Refining a minibinder against a HicB family antitoxin

The target is a bacterial HicB family antitoxin, part of a type II toxin-antitoxin system. The site combines a β-sheet face bearing exposed aromatic side chains, its loops and an adjoining helix. The binder is a 69-residue helical protein that meets it mainly through its first and third helices.

Target sequence: MKKVQVIIEKNDDGLWGRIPEYPSVFTYGKTMSEVESNAIIALQLYFEELPLEWNDIEIELLMDLEQFFKINDYINVTKLARRVGINTSLLRQYARGIKYPGVRQVAKIEAGLRDIGEELVKTQLLGRPVRI

Starting binder: QSREYNERMVKAAKLMTAFAKAIRNGDDNPEELLEQIMEVMDGDPHKEVVEKHLQELIDKREARRAARQ

Predicted structure:
Amino acid sequence: MKKVQVIIEKNDDGLWGRIPEYPSVFTYGKTMSEVESNAIIALQLYFEELPLEWNDIEIELLMDLEQFFKINDYINVTKLARRVGINTSLLRQYARGIKYPGVRQVAKIEAGLRDIGEELVKTQLLGRPVRI
Amino acid sequence: QSREYNERMVKAAKLMTAFAKAIRNGDDNPEELLEQIMEVMDGDPHKEVVEKHLQELIDKREARRAARQ
Repeated sequence: MKKVQVIIEKNDDGLWGRIPEYPSVFTYGKTMSEVESNAIIALQLYFEELPLEWNDIEIELLMDLEQFFKINDYINVTKLARRVGINTSLLRQYARGIKYPGVRQVAKIEAGLRDIGEELVKTQLLGRPVRI
Repeated sequence: QSREYNERMVKAAKLMTAFAKAIRNGDDNPEELLEQIMEVMDGDPHKEVVEKHLQELIDKREARRAARQ
């Protein structure tokens, strides 16, 4: 399995990805899933002589916090900061690209996002209230 | 980066995505897409490496087509 990092940025027209390891490859998509799919297509063509260990490509999507909040614009920055335990003013500065977090702050934010995601995956919804 | 840079990079990425799909699908227009990509990327530091790789993909496809005849 080959892991390839794709750096994603948002523009008014959609998302684009660049690949630092393969700088001749740029991909586009309306969603992160489309960028991932299109990156795989481009990389498979790029590596027509793929070794056996390269026939499976795993895309790691990377983005800075400014891009993360632009892409996930449904996320309230202040509410996320409170949920994760990060100073609200500081996370807003990260979201605007005014300041950049260090490795420990990135890990804290990622852990908080992971916890939220796990809760969402486990959630099942009722169409109606349940009465006793 | 400037607004002009971001717009150029999205346009280049769109064309490069279309190019990859055209090569994979056997479509007849990859040379036209390559020309458009090179125009969009004029002045970009990656222009030459992109041109080389995309031209190699075209050449390899033509070589495979010739070998099947």

All structures here are computed, and the effect of each replacement is inferred from prediction rather than measured. Each mutant is built on the best design so far and compared with it.

Following T17I/K60Y, the target is predicted to be bound far more weakly. In the binder's first helix, Thr17 hydrogen-bonds to the backbone of target Tyr28 and rests against Asn38, while Lys60 in the third helix lies against target Glu48. Isoleucine has no hydroxyl to make that bond, and tyrosine removes a positive charge beside an acid. The mutant cannot be placed reliably, and either replacement could be responsible.

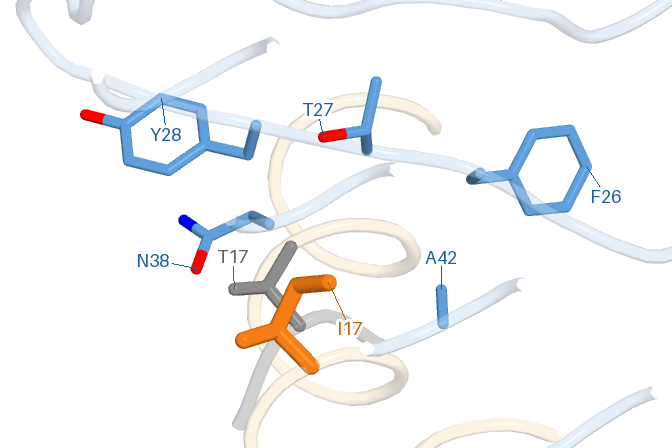
T17I beside target Thr27, Tyr28 and Asn38, with the old side chain gray, the new one orange and target residues blue. Throughout, dashed lines are the polar contacts of just the one model drawn; the discussion ignores those that don't recur across predictions.

For A13D, the prediction is that binding drops sharply. Binder Ala13, in the first helix, sits against target Phe26, Thr27 and Tyr28. With aspartate there, no dependable binding arrangement emerges, probably because a larger, charged group is costly to bury against this aromatic surface.

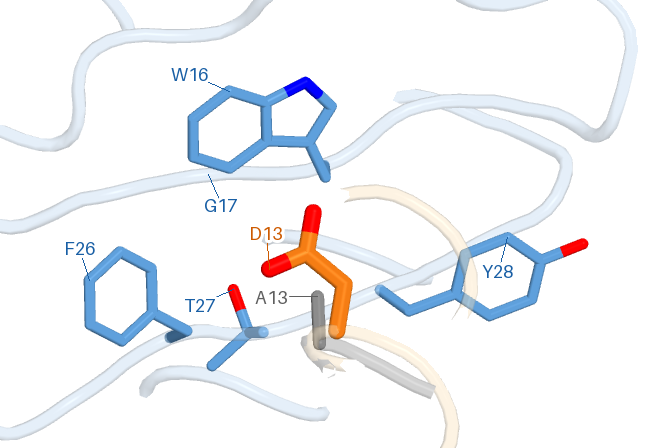
A13D laid onto the earlier design's pose, near target Trp16, Phe26, Thr27 and Tyr28.

Under L57M, the modelled interaction is strongly disfavoured. Leu57 in the binder's third helix touches target Leu45, and so does methionine. The contacts do not explain the loss, though leucine's branched shape may fit better than a flexible chain.

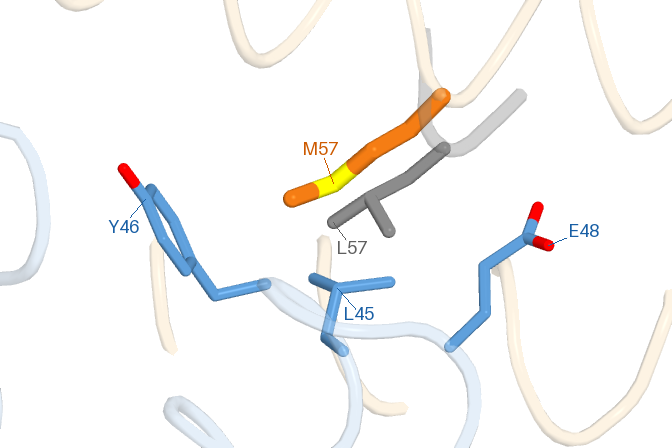
L57M near target Leu45, Tyr46 and Glu48.

H46L is a predicted affinity-enhancing change. His46, in the binder's third helix, only grazes target Pro23, whereas leucine settles against target Phe26. A nonpolar side chain plausibly helps cover that exposed ring. H46L is carried forward.

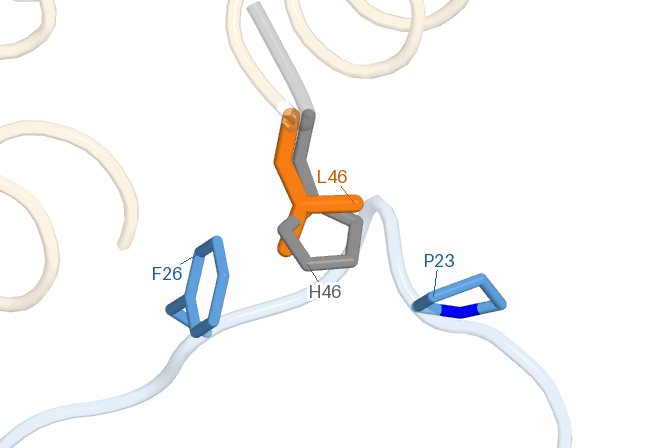
H46L with target Pro23 and Phe26.

Following N6S, the target is expected to be bound about as well as before. Early in the binder's first helix, Asn6 hydrogen-bonds to target Glu9, while Ser6 instead bonds through its backbone to target Asn11. This looks like an even trade, and Asn6 stays.

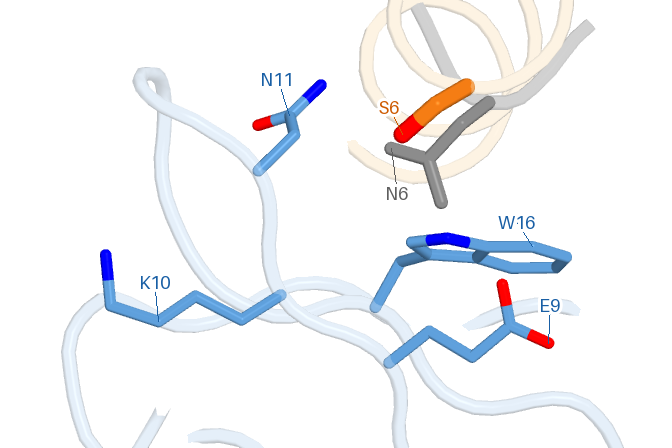
N6S near target Glu9, Asn11 and Trp16.

For M16Y, predicted binding goes up. Met16 in the binder's first helix lies against target Val25 and Phe26. Tyrosine keeps these contacts, reaches Ser24 and hydrogen-bonds to its backbone. Binder Met41 and Val50 also come to touch Phe26, although binder Ala13 loses Phe26 and Thr27. The broad ring seems to fill this part of the interface more fully, and M16Y is kept.

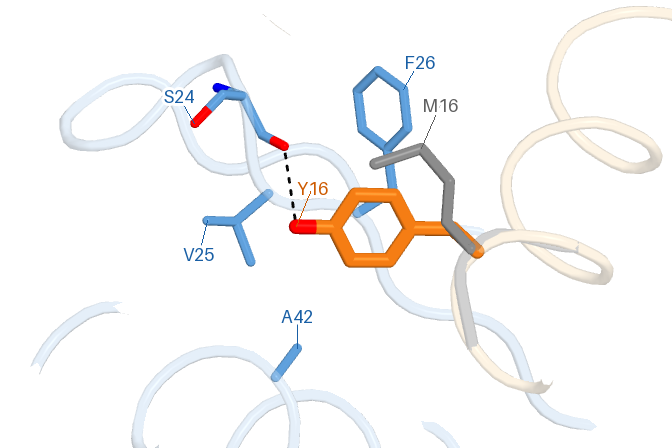
M16Y beside target Ser24, Val25 and Phe26.

Under Y16F, the computed interaction is essentially unaffected. Phenylalanine touches the same target residues but gives up the bond to the Ser24 backbone, while binder His53 picks up hydrogen bonds to Ser24. The ring therefore appears to matter more than the hydroxyl, though His53 may be compensating. Tyr16 remains.

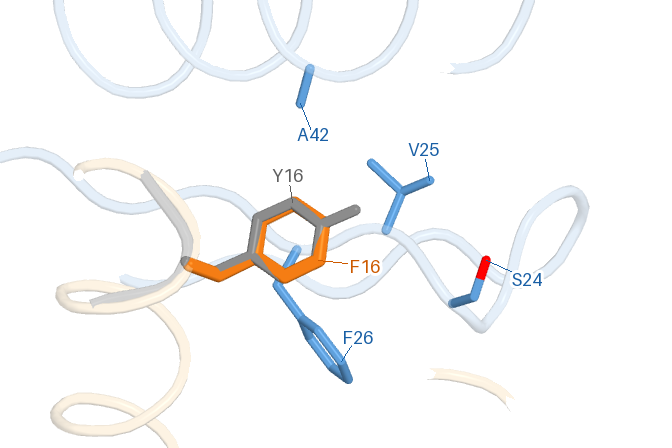
Y16F beside target Ser24, Val25 and Phe26.

M9I/A13G is predicted to reduce affinity greatly. In the binder's first helix, Met9 spans target Trp16 and Phe26, and Ala13 now touches Trp16 too. Isoleucine has less reach, and glycine removes a methyl group and tends to destabilise helices. No trustworthy complex results, and the two effects cannot be separated.

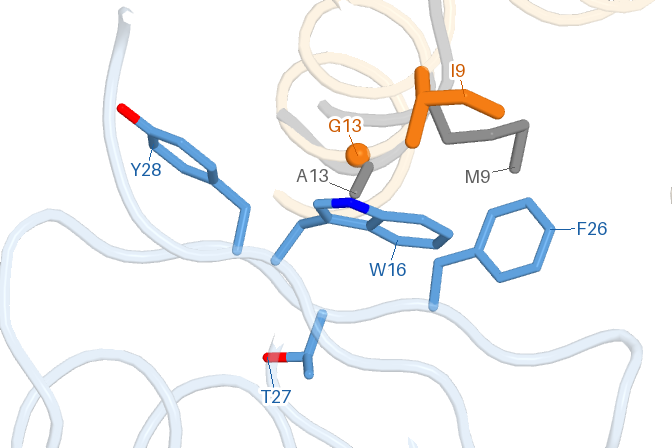
M9I/A13G near target Trp16, Phe26, Thr27 and Tyr28.

Following M9Q, the target is predicted to be held much less tightly. Glutamine still touches target Trp16 but loses Phe26, and binder Val50 and His53 lose contact with target Phe26 and Ser24, respectively. Glutamine is about as long as methionine, so its polar tip is the likely mismatch with these rings.

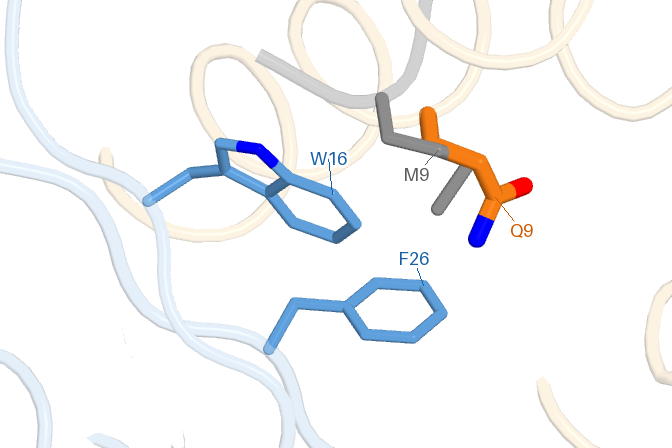
M9Q with target Trp16 and Phe26.

For L57D, modelled binding is down. Aspartate still touches target Leu45 but puts a charge against a nonpolar side chain, and binder Tyr16 and His53 slip away from target Ser24. New contacts elsewhere, including binder Phe19 with Leu45, evidently do not compensate. Since methionine also fared poorly, the position may need leucine's shape as well as its hydrophobicity.

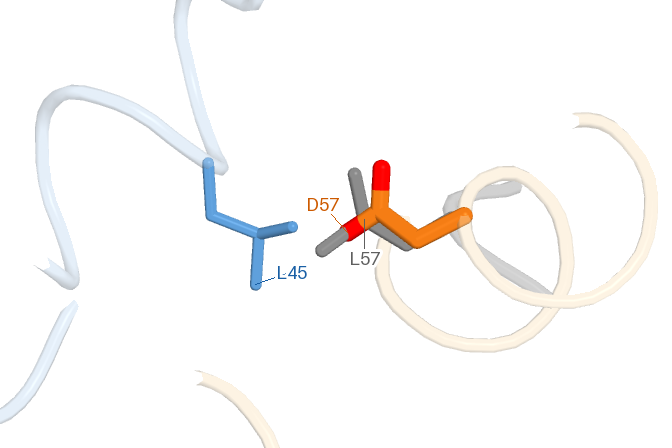
L57D beside target Leu45.

Under A20F/H53I, the predicted interaction is heavily disfavoured. Ala20 in the binder's first helix only brushes target Ile41, Ala42 and Leu45, whereas phenylalanine presses against Ala42 and Leu45. In the third helix, His53 touches target Ser24 and Tyr46, but isoleucine keeps only Tyr46. Binder Leu57 also loses Leu45. The new ring may crowd the target helix, or the histidine may be missed.

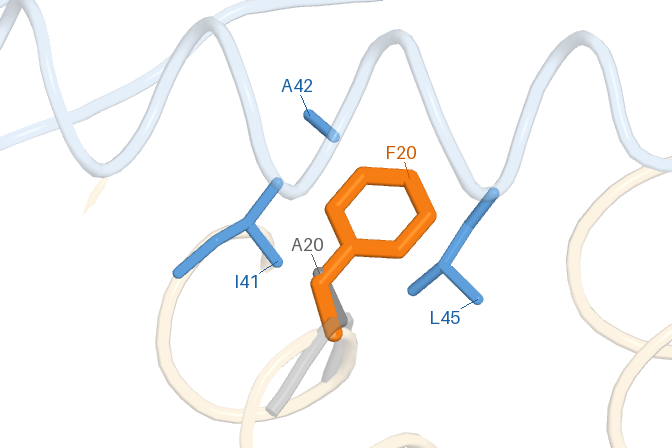
A20F with target Ile41, Ala42 and Leu45.

V50L/H53L is a strongly affinity-reducing change in the prediction. In the binder's third helix, Val50 touches target Ser24 and Phe26, while the larger leucine retains only Ser24. Binder Leu53 keeps target Tyr46 but loses Ser24, which binder Tyr16 also stops resting against. Both mutants lacking His53 fare badly, hinting that a polar ring suits this spot, but each carries another replacement.

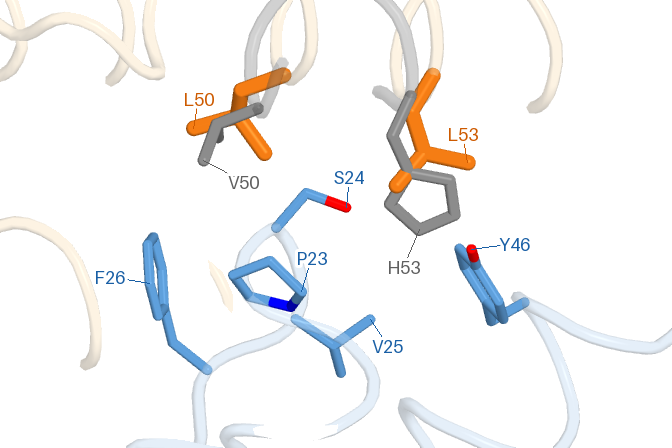
V50L/H53L near target Ser24, Phe26 and Tyr46.

Following M9V, the target is expected to be bound far less well. Like glutamine, valine keeps target Trp16 and loses Phe26, and binder Val50 and His53 lose the same contacts as in that mutant. Valine is nonpolar but short, so binder position 9 seems to need both reach and hydrophobicity.

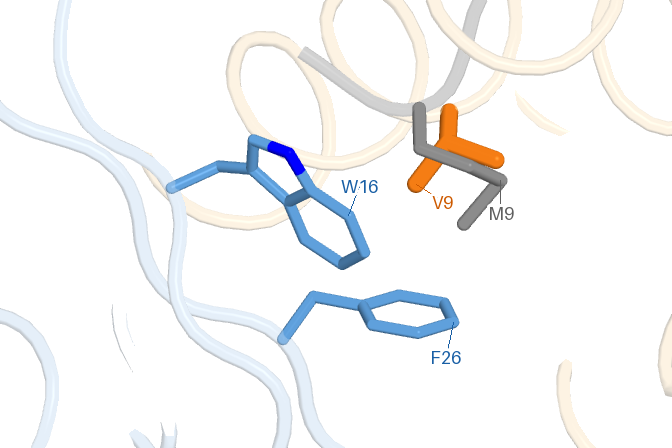
M9V with target Trp16 and Phe26.

For N6S/V10N, computed binding rises. Binder Asn6, which at this stage hydrogen-bonds to target Trp16, gives way to a serine bonded to target Glu9, Asn11 and Trp16. One turn along the first helix, Asn10 keeps Val10's contacts with target Asn11, Trp16 and Tyr28 but leaves Asp13, which forms a salt bridge with binder Lys14. Small polar residues seem to suit this polar edge of the sheet. N6S alone made little difference in an earlier design and V10N is untested alone, so the gain belongs to the pair. Both are carried forward.

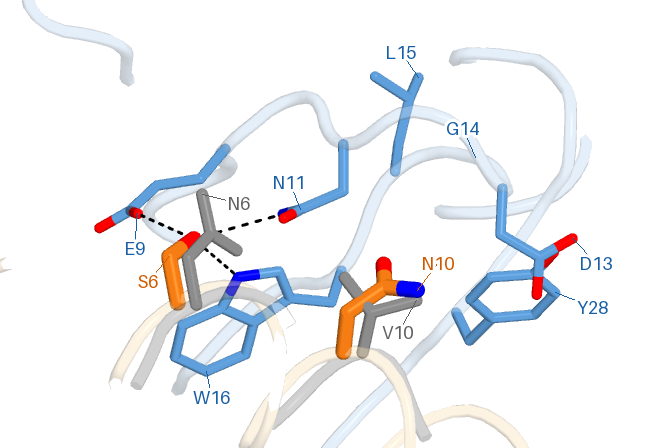
N6S/V10N near target Glu9, Asn11, Asp13, Trp16 and Tyr28.

Under Q1S, the modelled interaction hardly changes. Gln1, at the binder's nonhelical tip, only skims target Glu9 and Arg18, and serine makes no lasting contact. There is apparently little to lose here, and Gln1 stays.

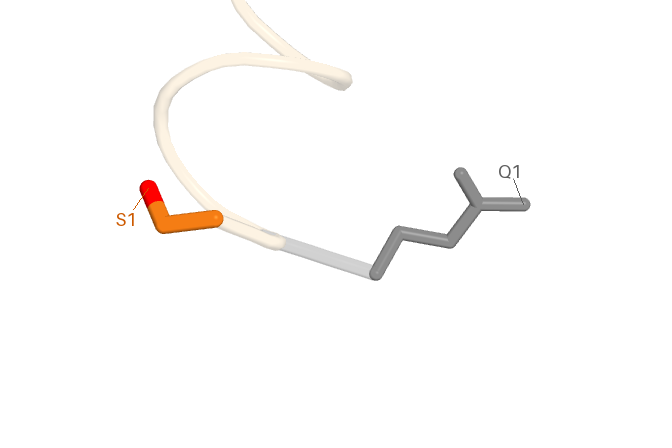
Q1S with the old binder laid onto the new pose and no target residue close enough to draw.

N10Y is a predicted affinity-reducing change. Tyrosine retains Asn10's contacts and adds hydrogen bonds to target Asp13 and the Gly14 backbone. However, binder Ser6 loses its bonds to target Trp16, and binder Lys14 its salt bridge to Asp13. The bulky ring appears to cost its neighbours more than it gains for itself.

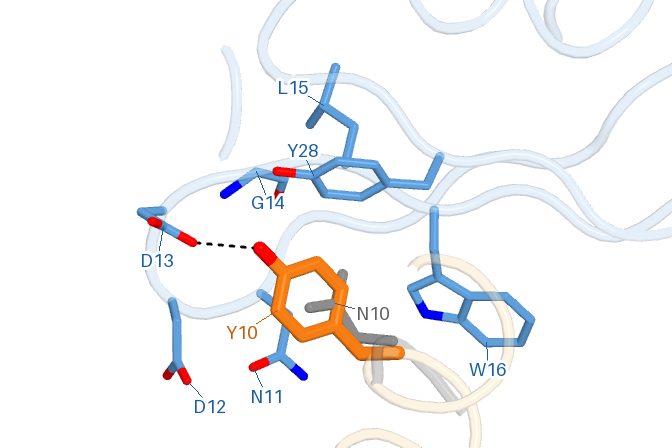
N10Y near target Asn11, Asp13, Gly14, Trp16 and Tyr28.

Following R24K, the target is predicted to be bound about equally well. Arg24 in the binder's first helix leans on target Ile41, which lysine scarcely reaches. The charge is preserved and that contact seems to contribute little. Arg24 is retained.

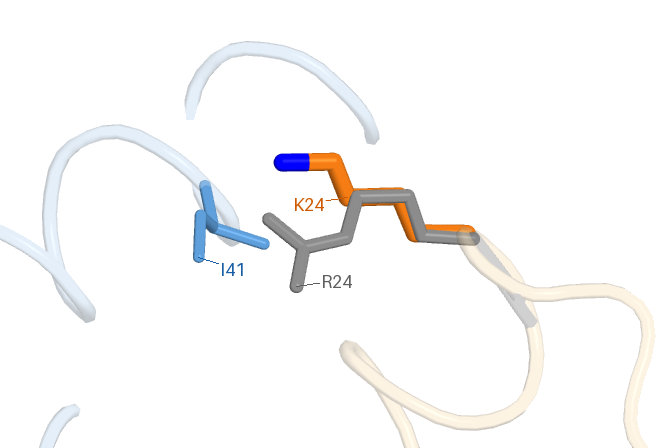
R24K beside target Ile41.

The best design overall carries N6S/V10N/M16Y/H46L. Its interface is modelled with confidence, and it is predicted to bind far better than the starting design.

Final binder: QSREYSERMNKAAKLYTAFAKAIRNGDDNPEELLEQIMEVMDGDPLKEVVEKHLQELIDKREARRAARQ

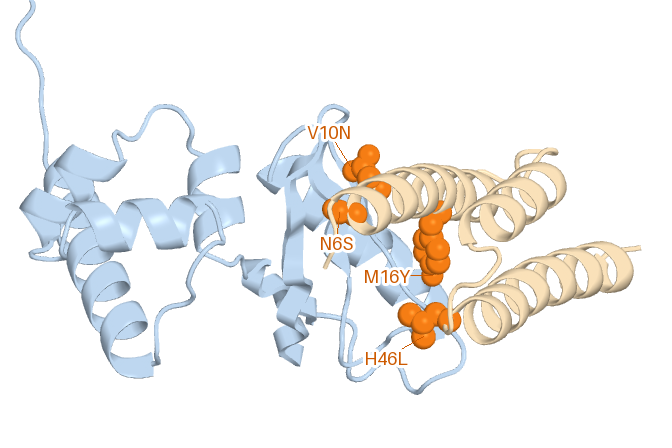
The final complex, with the target pale blue, the binder pale orange and the side chains that differ from the start as orange spheres.

The predictions favour a binder that covers target Trp16 and Phe26 with well-fitted, largely nonpolar side chains. That means a long, flexible methionine at binder position 9, a small alanine at 13 and an aromatic ring at 16 against target Ser24, Val25 and Phe26. Leucine is preferred to histidine at 46, although its contact with Phe26 is not evident in the final model. At the sheet's edge, they favour the polar pair Ser6 and Asn10, and against target Leu45 they favour binder Leu57. Binder Thr17, Ala20, Val50, His53 and Lys60 are prudent to keep, though they were replaced only in pairs. Positions 1 and 24 tolerate the conservative changes tried.

The predictions argue against short or polar side chains at binder position 9, a negative charge at 13 or 57, methionine at 57 and a bulky ring at 10. Above all, they favour side chains that fit without disturbing their neighbours' contacts.